# Editing a minibinder against an Actinomycetota cation-binding protein

The surface this binder covers is formed mainly by two helical stretches of its target, a cation-binding protein from Actinomycetota. One lies near the start of the chain and the other near its end, and both mix nonpolar side chains with polar and charged ones. The binder, a 67-residue miniprotein, meets them with two helices and the loop in between.

Target sequence: MDITELILVDHDRQRRGFALSDEAQGAKADNETVQAIWDGLAVLLDAHADAEEKFFYPRLLDLGKEGDDETEDAIGDHNDIRDAVRAAGTHRAGSQVWWSCVADARTANSDHMGEEERGALADIRRGAPLALRRQLGLEFAAYEASRAGGQHIDRSDKDPDIYIEDHG

Starting binder sequence: MISLSELFREYFEEAKEFAKELIKALNPEDFDSDPERIIFAFDYAFNIIFSLFEDYIEENGDDIELD

Structure prediction before any mutation:
């Protein structure tokens, strides 16, 4: 399974998660319901960013034509998403400020997905052979699977320049 | 024209191969039992492959023969 296809499926799941959140908000679902929807989505967002930083972006830096610029942007985007998810966790689900944090996460994630889908995914497909992308796909999937319950996720913000130096 | 049943069979075989590899890659300590790990791997693999199959059908439906 090509890692770029797994990333696209994760992006579709994230889009559907935010759509479900929007539907629950419009239906005035109770705070327990919107919290439950968010808990699943927040794990998906954080595990996805963690797995990309372990298996996708290190190879993009090595093999992508625009790897440094694409990785700098992506680490910055991942920080924005993680910051919004963390901020939501400090507020009561369903409060106005909590919904503001959810909206911040949606916007940051939507921008990231769009740039990645148009840029980084195409760049790795050109720079990496299919056999390598399939090996990375297996590692990516197993890594996310071990974190599906929310445990063992690296949620730390990273300085993009330091990240690139450490993996470049 | 591409046969729908042949296309489905190709995706189904790819899902089975991915699930087999995923079973080996998953850490047994993350699951309560081997059956749960195996079920997880099949569920994960088939959800991914059928998402891609649906995308292919949506994009190429005019070229697919229903059989």
């Amino acid at each position: 399974m090509d890692i770029t296809e797994l990333i696209l499926v994760d992006h579709d799941r994230q889009r559907r998660g935010f759509a479900l959140s929007d539907e629950a908000q419009g239906a005035k679902a109770d705070n327990e319901t919107v919290q439950a929807i968010w808990d699943g989505l927040a794990v998906l967002l954080d595990a996805h960013a963690d797995a990309e930083e372990k298996f996708f972006y290190p190879r993009l830096l090595d093999l992508g034509k625009e790897g440094d610029d694409e990785t700098e942007d992506a680490i910055g985007d991942h920080n924005d998403i993680r910051d919004a998810v963390r901020a939501a966790g400090t507020h009561r689900a369903g409060s106005q400020v909590w919904w503001s944090c959810v909206a911040d996460a949606r916007t940051a994630n939507s921008d990231h997905m769009g740039e990645e889908e148009r840029g980084a995914l195409a760049d790795i497909r050109r720079g990496a052979p299919l056999a390598l992308r399939r090996q990375l796909g297996l590692e990516f999937a197993a890594y996310e699977a071990s974190r599906a319950g929310g445990q063992h996720i690296d949620r730390s913000d990273k300085d993009p320049d330091i990240y690139i130096e450490d993996h470049g | 024209m591409i046969s729908l049943s042949e296309l489905f069979r190709e995706y189904f075989e790819e899902a089975k191969e991915f699930a087999k590899e995923l079973i080996k890659a998953l850490n047994p300590e993350d699951f309560d039992s081997d059956p749960e790990r195996i079920i997880f791997a099949f569920d994960y693999a088939f959800n991914i492959i059928f998402s891609l199959f649906e995308d292919y059908i949506e994009e190429n439906g005019d070229d697919i023969e229903l059989d």

All structures and binding outcomes here are computed predictions, with no experimental measurements behind them. Each candidate is made by editing the reference, the best binder so far, and is compared with it. The starting design is the first reference.

## Candidate 1: L52->A

Binder L52, in helix 2, rests against target M1, E5 and V9. Is L52->A deleterious to binding?

Result: Yes, it is predicted to be deleterious, and the reference stays. The variant has no reliable modelled placement on the target. In this starting design, alanine probably leaves too little side chain to span the patch that leucine covers.

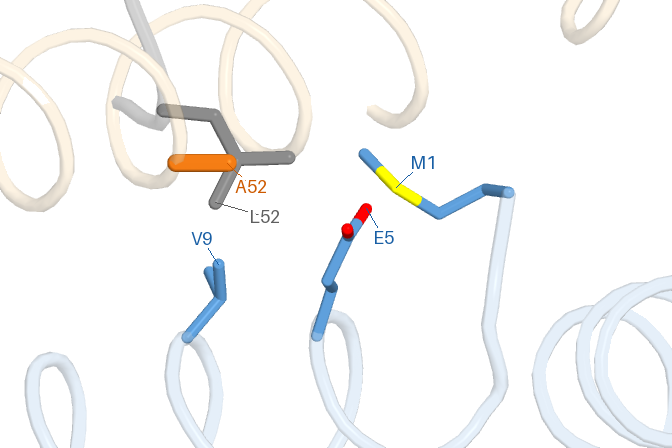
Binder edit L52->A beside target M1, E5 and V9, with the old side chain gray, the new one orange and target residues blue. Here and below, any dashes link polar atoms that lie close in one sampled model; some don't hold up in repeat predictions, and the text doesn't count them.

## Candidate 2: E21->Y, L22->Y, L26->M, L52->W

In binder helix 1, E21 touches target L138, and L22 touches target L138, A141 and A142. Binder loop residue L26 meets target A142, while binder L52 covers target M1, E5 and V9. How does a variant with E21->Y, L22->Y, L26->M and L52->W compare with the reference?

Result: It is predicted to bind far more weakly and is dropped. Its bound position is uncertain. Three new aromatic rings may crowd the interface, but no single edit can be blamed.

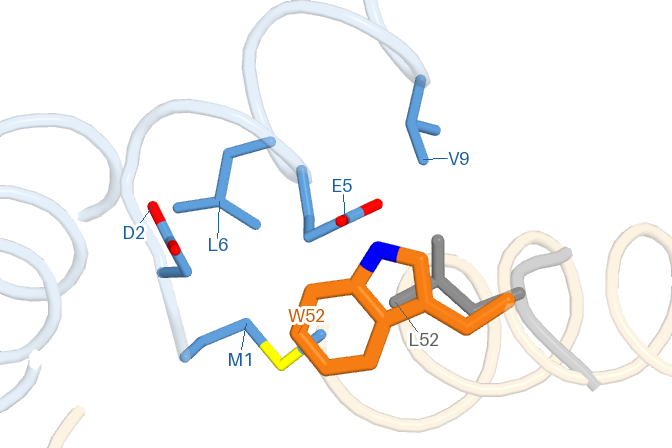
L52->W, overlaid on the earlier design's pose, with target M1, D2, E5, L6 and V9.

## Candidate 3: N47->D

Binder N47, in helix 2, has no lasting contact with the target. Does N47->D make the binder stick better?

Result: No, predicted binding stays roughly where it was, and N47 is retained. Binder D47 forms a salt bridge with target R13, and binder F18 gains contact with target L6. The new charge pair may only repay the cost of displacing water around it.

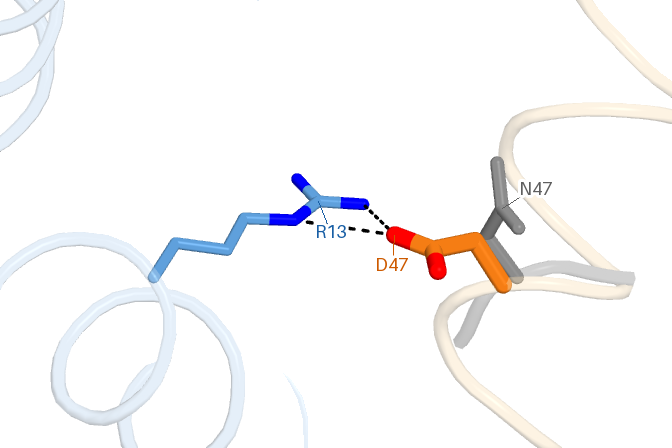
N47->D beside target R13.

## Candidate 4: D30->R

Binder D30, in the loop, lies against target S146 and hydrogen-bonds to it. If the binder carried D30->R, would binding get stronger?

Result: No, it is predicted to weaken instead, so D30 stays. No dependable bound arrangement emerges. A long, positive side chain may fit poorly beside target S146 and be repelled by target R147.

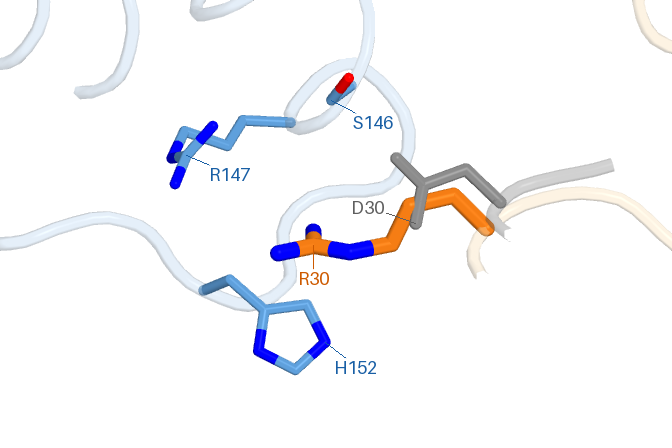
D30->R with target S146, R147 and H152.

## Candidate 5: L26->A

Binder L26 sits in the loop, against target A142. Can the L26->A variant out-bind the reference?

Result: Yes, it is predicted to, and it becomes the reference. Binder A26 only grazes target A142, but binder D30 gains a salt bridge to target R147, and binder F31 and Y44 settle against target S146 and E144, respectively. Binder F18 and E21 lose target L138, and binder F40 loses target A145. The smaller side chain plausibly lets the loop seat itself more favorably.

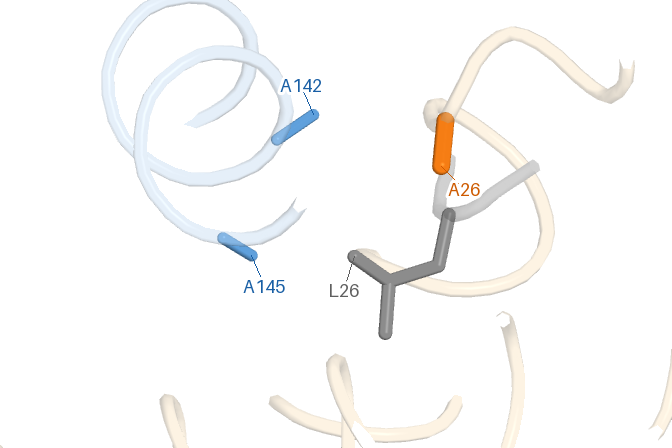
L26->A with target A142 and A145.

## Candidate 6: E14->L, D30->Y, Y44->R, E54->D

Binder E14, in helix 1, brushes target M1, and binder D30 touches target S146 and pairs with target R147. In binder helix 2, Y44 lies over target A141, E144 and A145, hydrogen-bonding to E144, while E54 forms a salt bridge with target R16. Is combining E14->L, D30->Y, Y44->R and E54->D deleterious?

Result: Yes, computed binding is worse, and the edits are discarded. The variant cannot be placed with confidence. Losing the loop's salt bridge may contribute, though this candidate does not separate the four effects.

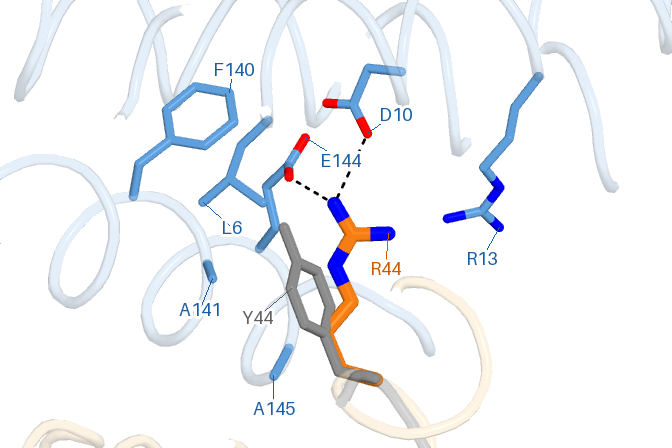
Y44->R amid target residues including R13, A141, E144 and A145.

## Candidate 7: F31->Y

Binder F31, in the loop, leans on target S146. How does the F31->Y variant bind compared with the reference?

Result: It is predicted to bind far more tightly and becomes the reference, carrying L26->A with it. Binder Y31 keeps the contact and adds a hydrogen bond to the backbone of target S146, which binder F40 now touches too. Tyrosine's extra hydroxyl probably anchors the loop without giving up the ring's packing.

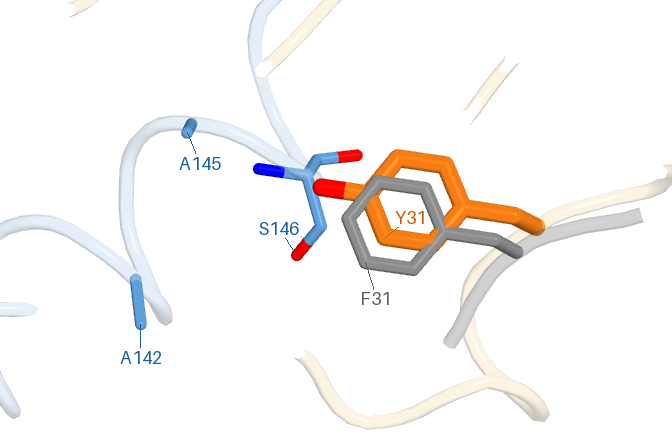
F31->Y with target A142, A145 and S146.

## Candidate 8: F18->W

Binder F18, in helix 1, nestles among target M1, L6 and A141. Does F18->W make the binder stick better?

Result: No, it makes predicted binding worse, and F18 stays. Tryptophan touches the same residues, but binder L22 loses target A142 and binder D30 loses its hydrogen bond to target S146. The larger ring may nudge helix 1 and the loop out of place.

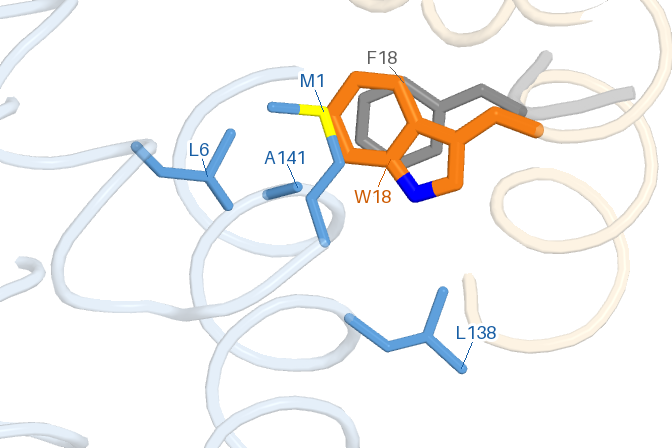
F18->W with target M1, L6, L138 and A141.

## Candidate 9: F40->R

Binder F40, in helix 2, rests on target S146. If the binder carried F40->R, would binding get stronger?

Result: No, it is expected to weaken greatly, and the edit is dropped. The modelled complex is too uncertain to give contacts. Arginine may remove aromatic support near the loop while bringing positive charge toward target R147.

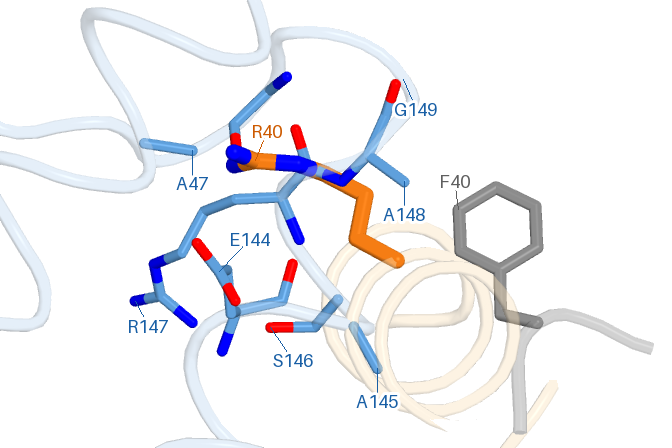
F40->R, overlaid on the earlier design's pose, with target residues including E144, A145, S146 and R147.

## Candidate 10: A25->G, D30->T, F40->Y, L52->V

Binder A25, in helix 1, touches target L138. Binder D30 hydrogen-bonds to target S146, pairs with target R147 and has a backbone hydrogen bond with target H152. Binder F40 meets target S146, and binder L52 meets target M1 and V9. Can a variant with A25->G, D30->T, F40->Y and L52->V out-bind the reference?

Result: No, it is predicted to fall far short, and the reference stands. No trustworthy pose is found. Glycine may loosen the helix, and threonine cannot form the salt bridge, but each edit's share is unknown.

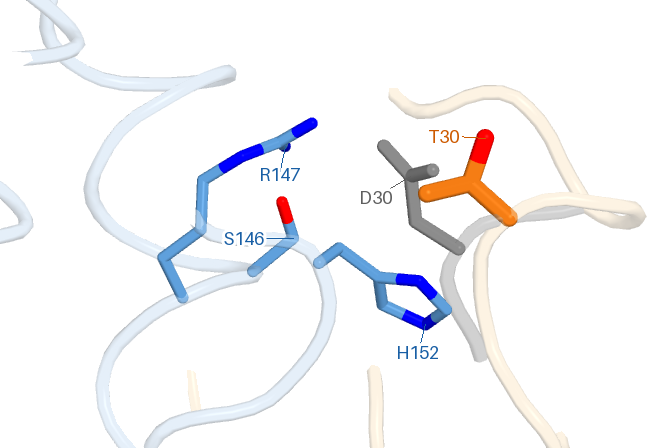
D30->T, overlaid on the earlier design's pose, with target S146, R147 and H152.

## Candidate 11: Y31->Q

Binder Y31 presses against target S146 and hydrogen-bonds to its backbone. Is Y31->Q deleterious to binding?

Result: Yes, it is predicted to be severely deleterious, so Y31 stays. The binder's placement becomes uncertain. Glutamine can also donate hydrogen bonds, which suggests that the ring's reach, rigidity and packing matter as well.

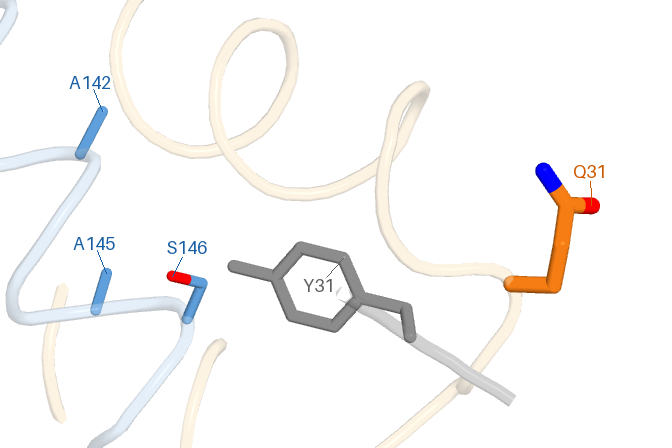
Y31->Q with target A142, A145 and S146.

## Candidate 12: K24->P, S51->T, D55->S, E59->R

Binder K24, in helix 1, and E59, in helix 2, make no persistent target contacts. Also in binder helix 2, S51 skims target V9 and R16, and D55 sits near the similarly negative target D12. How does a variant with K24->P, S51->T, D55->S and E59->R compare with the reference?

Result: It is predicted to bind more tightly, and all four edits enter the reference. Binder T51 fits against target V9, D12 and R13, and binder S55 hydrogen-bonds to target D12 and R16. Binder E58 replaces E54 in the salt bridge to target R16, and binder L52 loses target M1.

Threonine's added methyl group and serine's relief of charge repulsion are plausible causes, though neither is isolated. Proline usually strains a helix, so its presence here does not show that it helps.

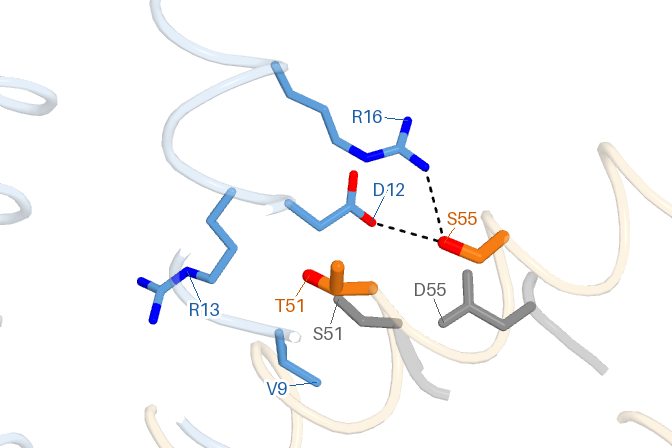
S51->T and D55->S with target V9, D12, R13 and R16.

## Candidate 13: D30->L

Binder D30 holds target S146 through packing and a hydrogen bond, and target R147 through a salt bridge. Does D30->L make the binder stick better?

Result: No, it makes predicted binding much worse and is discarded. There is no convincing bound model. Leucine is branched like aspartate but nonpolar, so it probably leaves both polar partners unsatisfied.

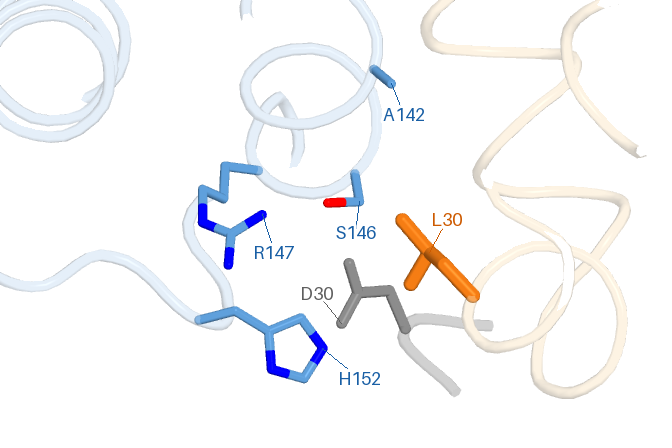
D30->L, overlaid on the earlier design's pose, with target A142, S146, R147 and H152.

## Candidate 14: E36->A

Binder E36, in helix 2, makes no consistent contact with the target. If the binder carried E36->A, would binding get stronger?

Result: No, it is predicted to weaken, and E36 stays. Alanine makes no steady contact either, while binder E54 regains its salt bridge to target R16. The contacts do not explain this loss.

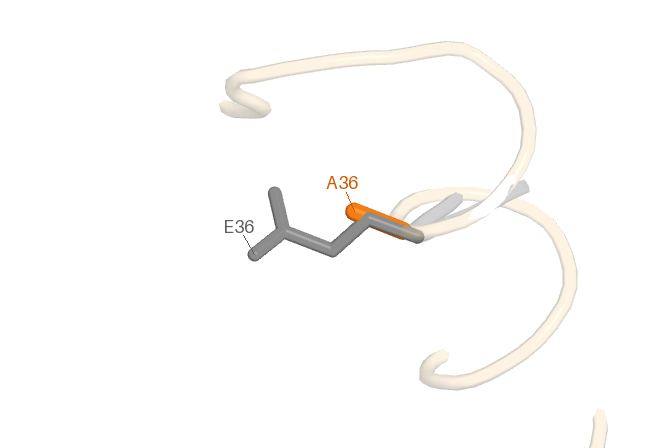
E36->A, with no target residue close enough to be drawn.

## Candidate 15: Y44->K

Binder Y44, in helix 2, covers target A141, E144 and A145 and hydrogen-bonds to E144. Can the Y44->K variant out-bind the reference?

Result: No, the prediction is roughly a tie, and Y44 is kept. Lysine covers the same residues and forms a salt bridge with target E144, but sits near positive target R13. Attraction and repulsion may cancel. Elsewhere, binder F18 trades target A141 for L138, binder A25 loses target L138, and binder L52 and E54 pick up target M1 and R16, respectively.

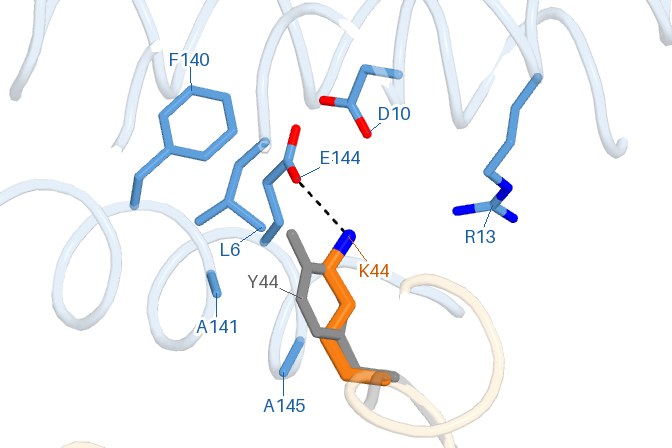
Y44->K amid target residues including R13, A141, E144 and A145.

## Candidate 16: L52->A

In the current reference, binder L52 rests only on target V9. Is L52->A deleterious in this setting?

Result: No, it is predicted to be about neutral, and the reference keeps L52. Alanine scarcely reaches target V9, while binder I48 gains target R13 and binder E54 pairs with target R16. The same edit hurts in candidate 1. Leucine may matter less now that it touches less and binder T51 and S55 engage this target helix.

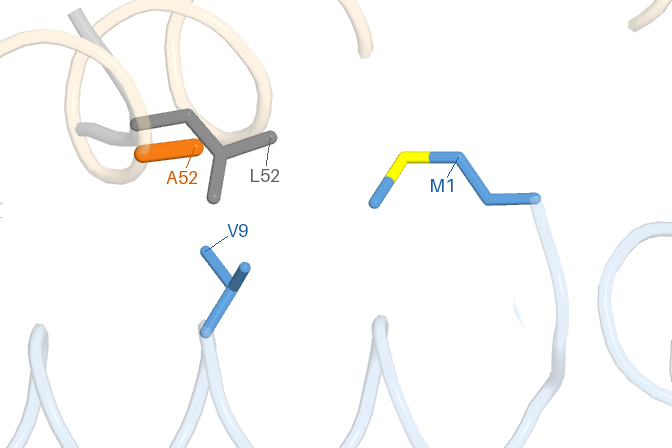
L52->A with target M1 and V9.

## Candidate 17: D30->N

In the binder's loop, D30 hydrogen-bonds to target S146 and pairs with target R147. How does the D30->N variant bind compared with the reference?

Result: It is predicted to bind far more weakly, so D30 stays. Asparagine makes only glancing contact with both partners. Because it is nearly aspartate's size but neutral, the negative charge is probably what this position needs.

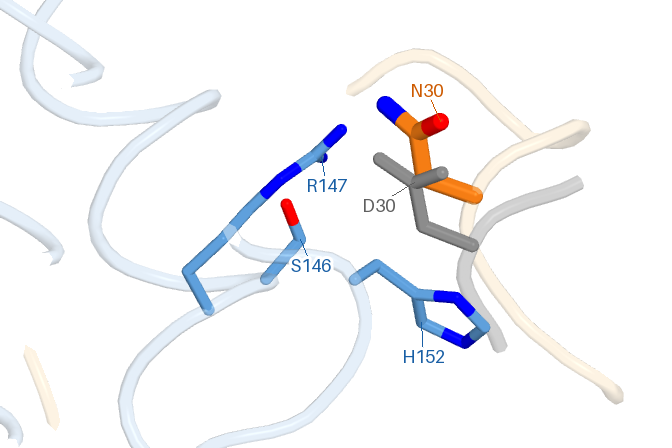
D30->N with target S146, R147 and H152.

## Candidate 18: E54->R

Binder E54, in helix 2, only brushes target R16. Does E54->R make the binder stick better?

Result: No, it makes predicted binding much worse, and E54 stays. The variant has no reliable docked position. Repulsion from target R16 is a likely cause, since charges act even without close packing.

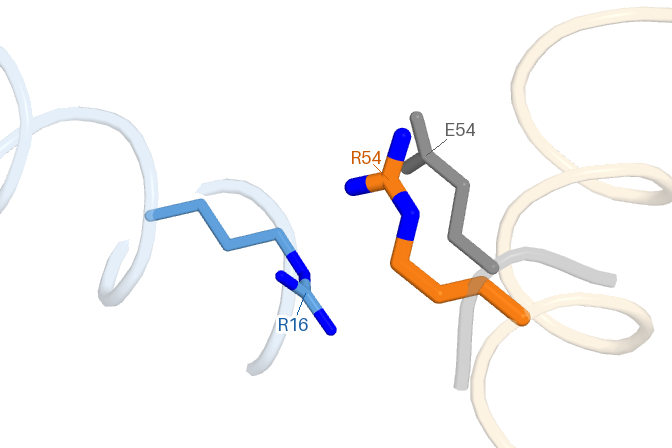
E54->R beside target R16.

## What this target wants from a binder

The best design overall is candidate 12, which carries K24->P, L26->A, F31->Y, S51->T, D55->S and E59->R. It is predicted to bind far better than the starting design, with a confidently modelled interface.

Final binder sequence: MISLSELFREYFEEAKEFAKELIPAANPEDYDSDPERIIFAFDYAFNIIFTLFESYIERNGDDIELD

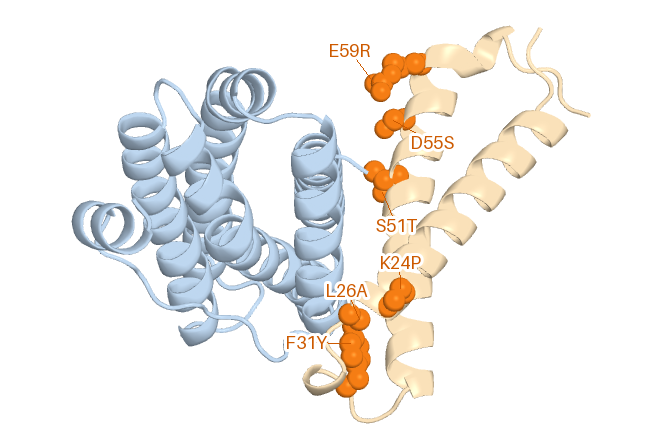
The whole final complex, with the target pale blue, the binder pale orange and side chains that differ from the start as orange spheres.

The predictions favor a binder loop fastened to target S146 and R147. That means a negative aspartate at binder position 30, a tyrosine offering both ring and hydroxyl at 31, and a small alanine at 26.

They also favor close-fitting nonpolar side chains in the middle of the interface, where binder F18, L22, A25 and I48 together cover target M1, L6, V9, L138, A141 and A142. Binder position 44 accepts tyrosine or lysine, each able to pack and to bond with target E144. Binder position 52 tolerates alanine in the final design, though not in the starting one.

Facing target D12, R13 and R16, the favored binder has small polar residues at 51 and 55, supported only as part of a combined change, and acidic residues at 54 and 58.

The predictions argue against removing the negative charge at binder position 30, placing arginine at 40 or 54, enlarging F18 to tryptophan, or exchanging Y31 for glutamine. They also favor binder E36 over alanine, for reasons the contacts do not reveal.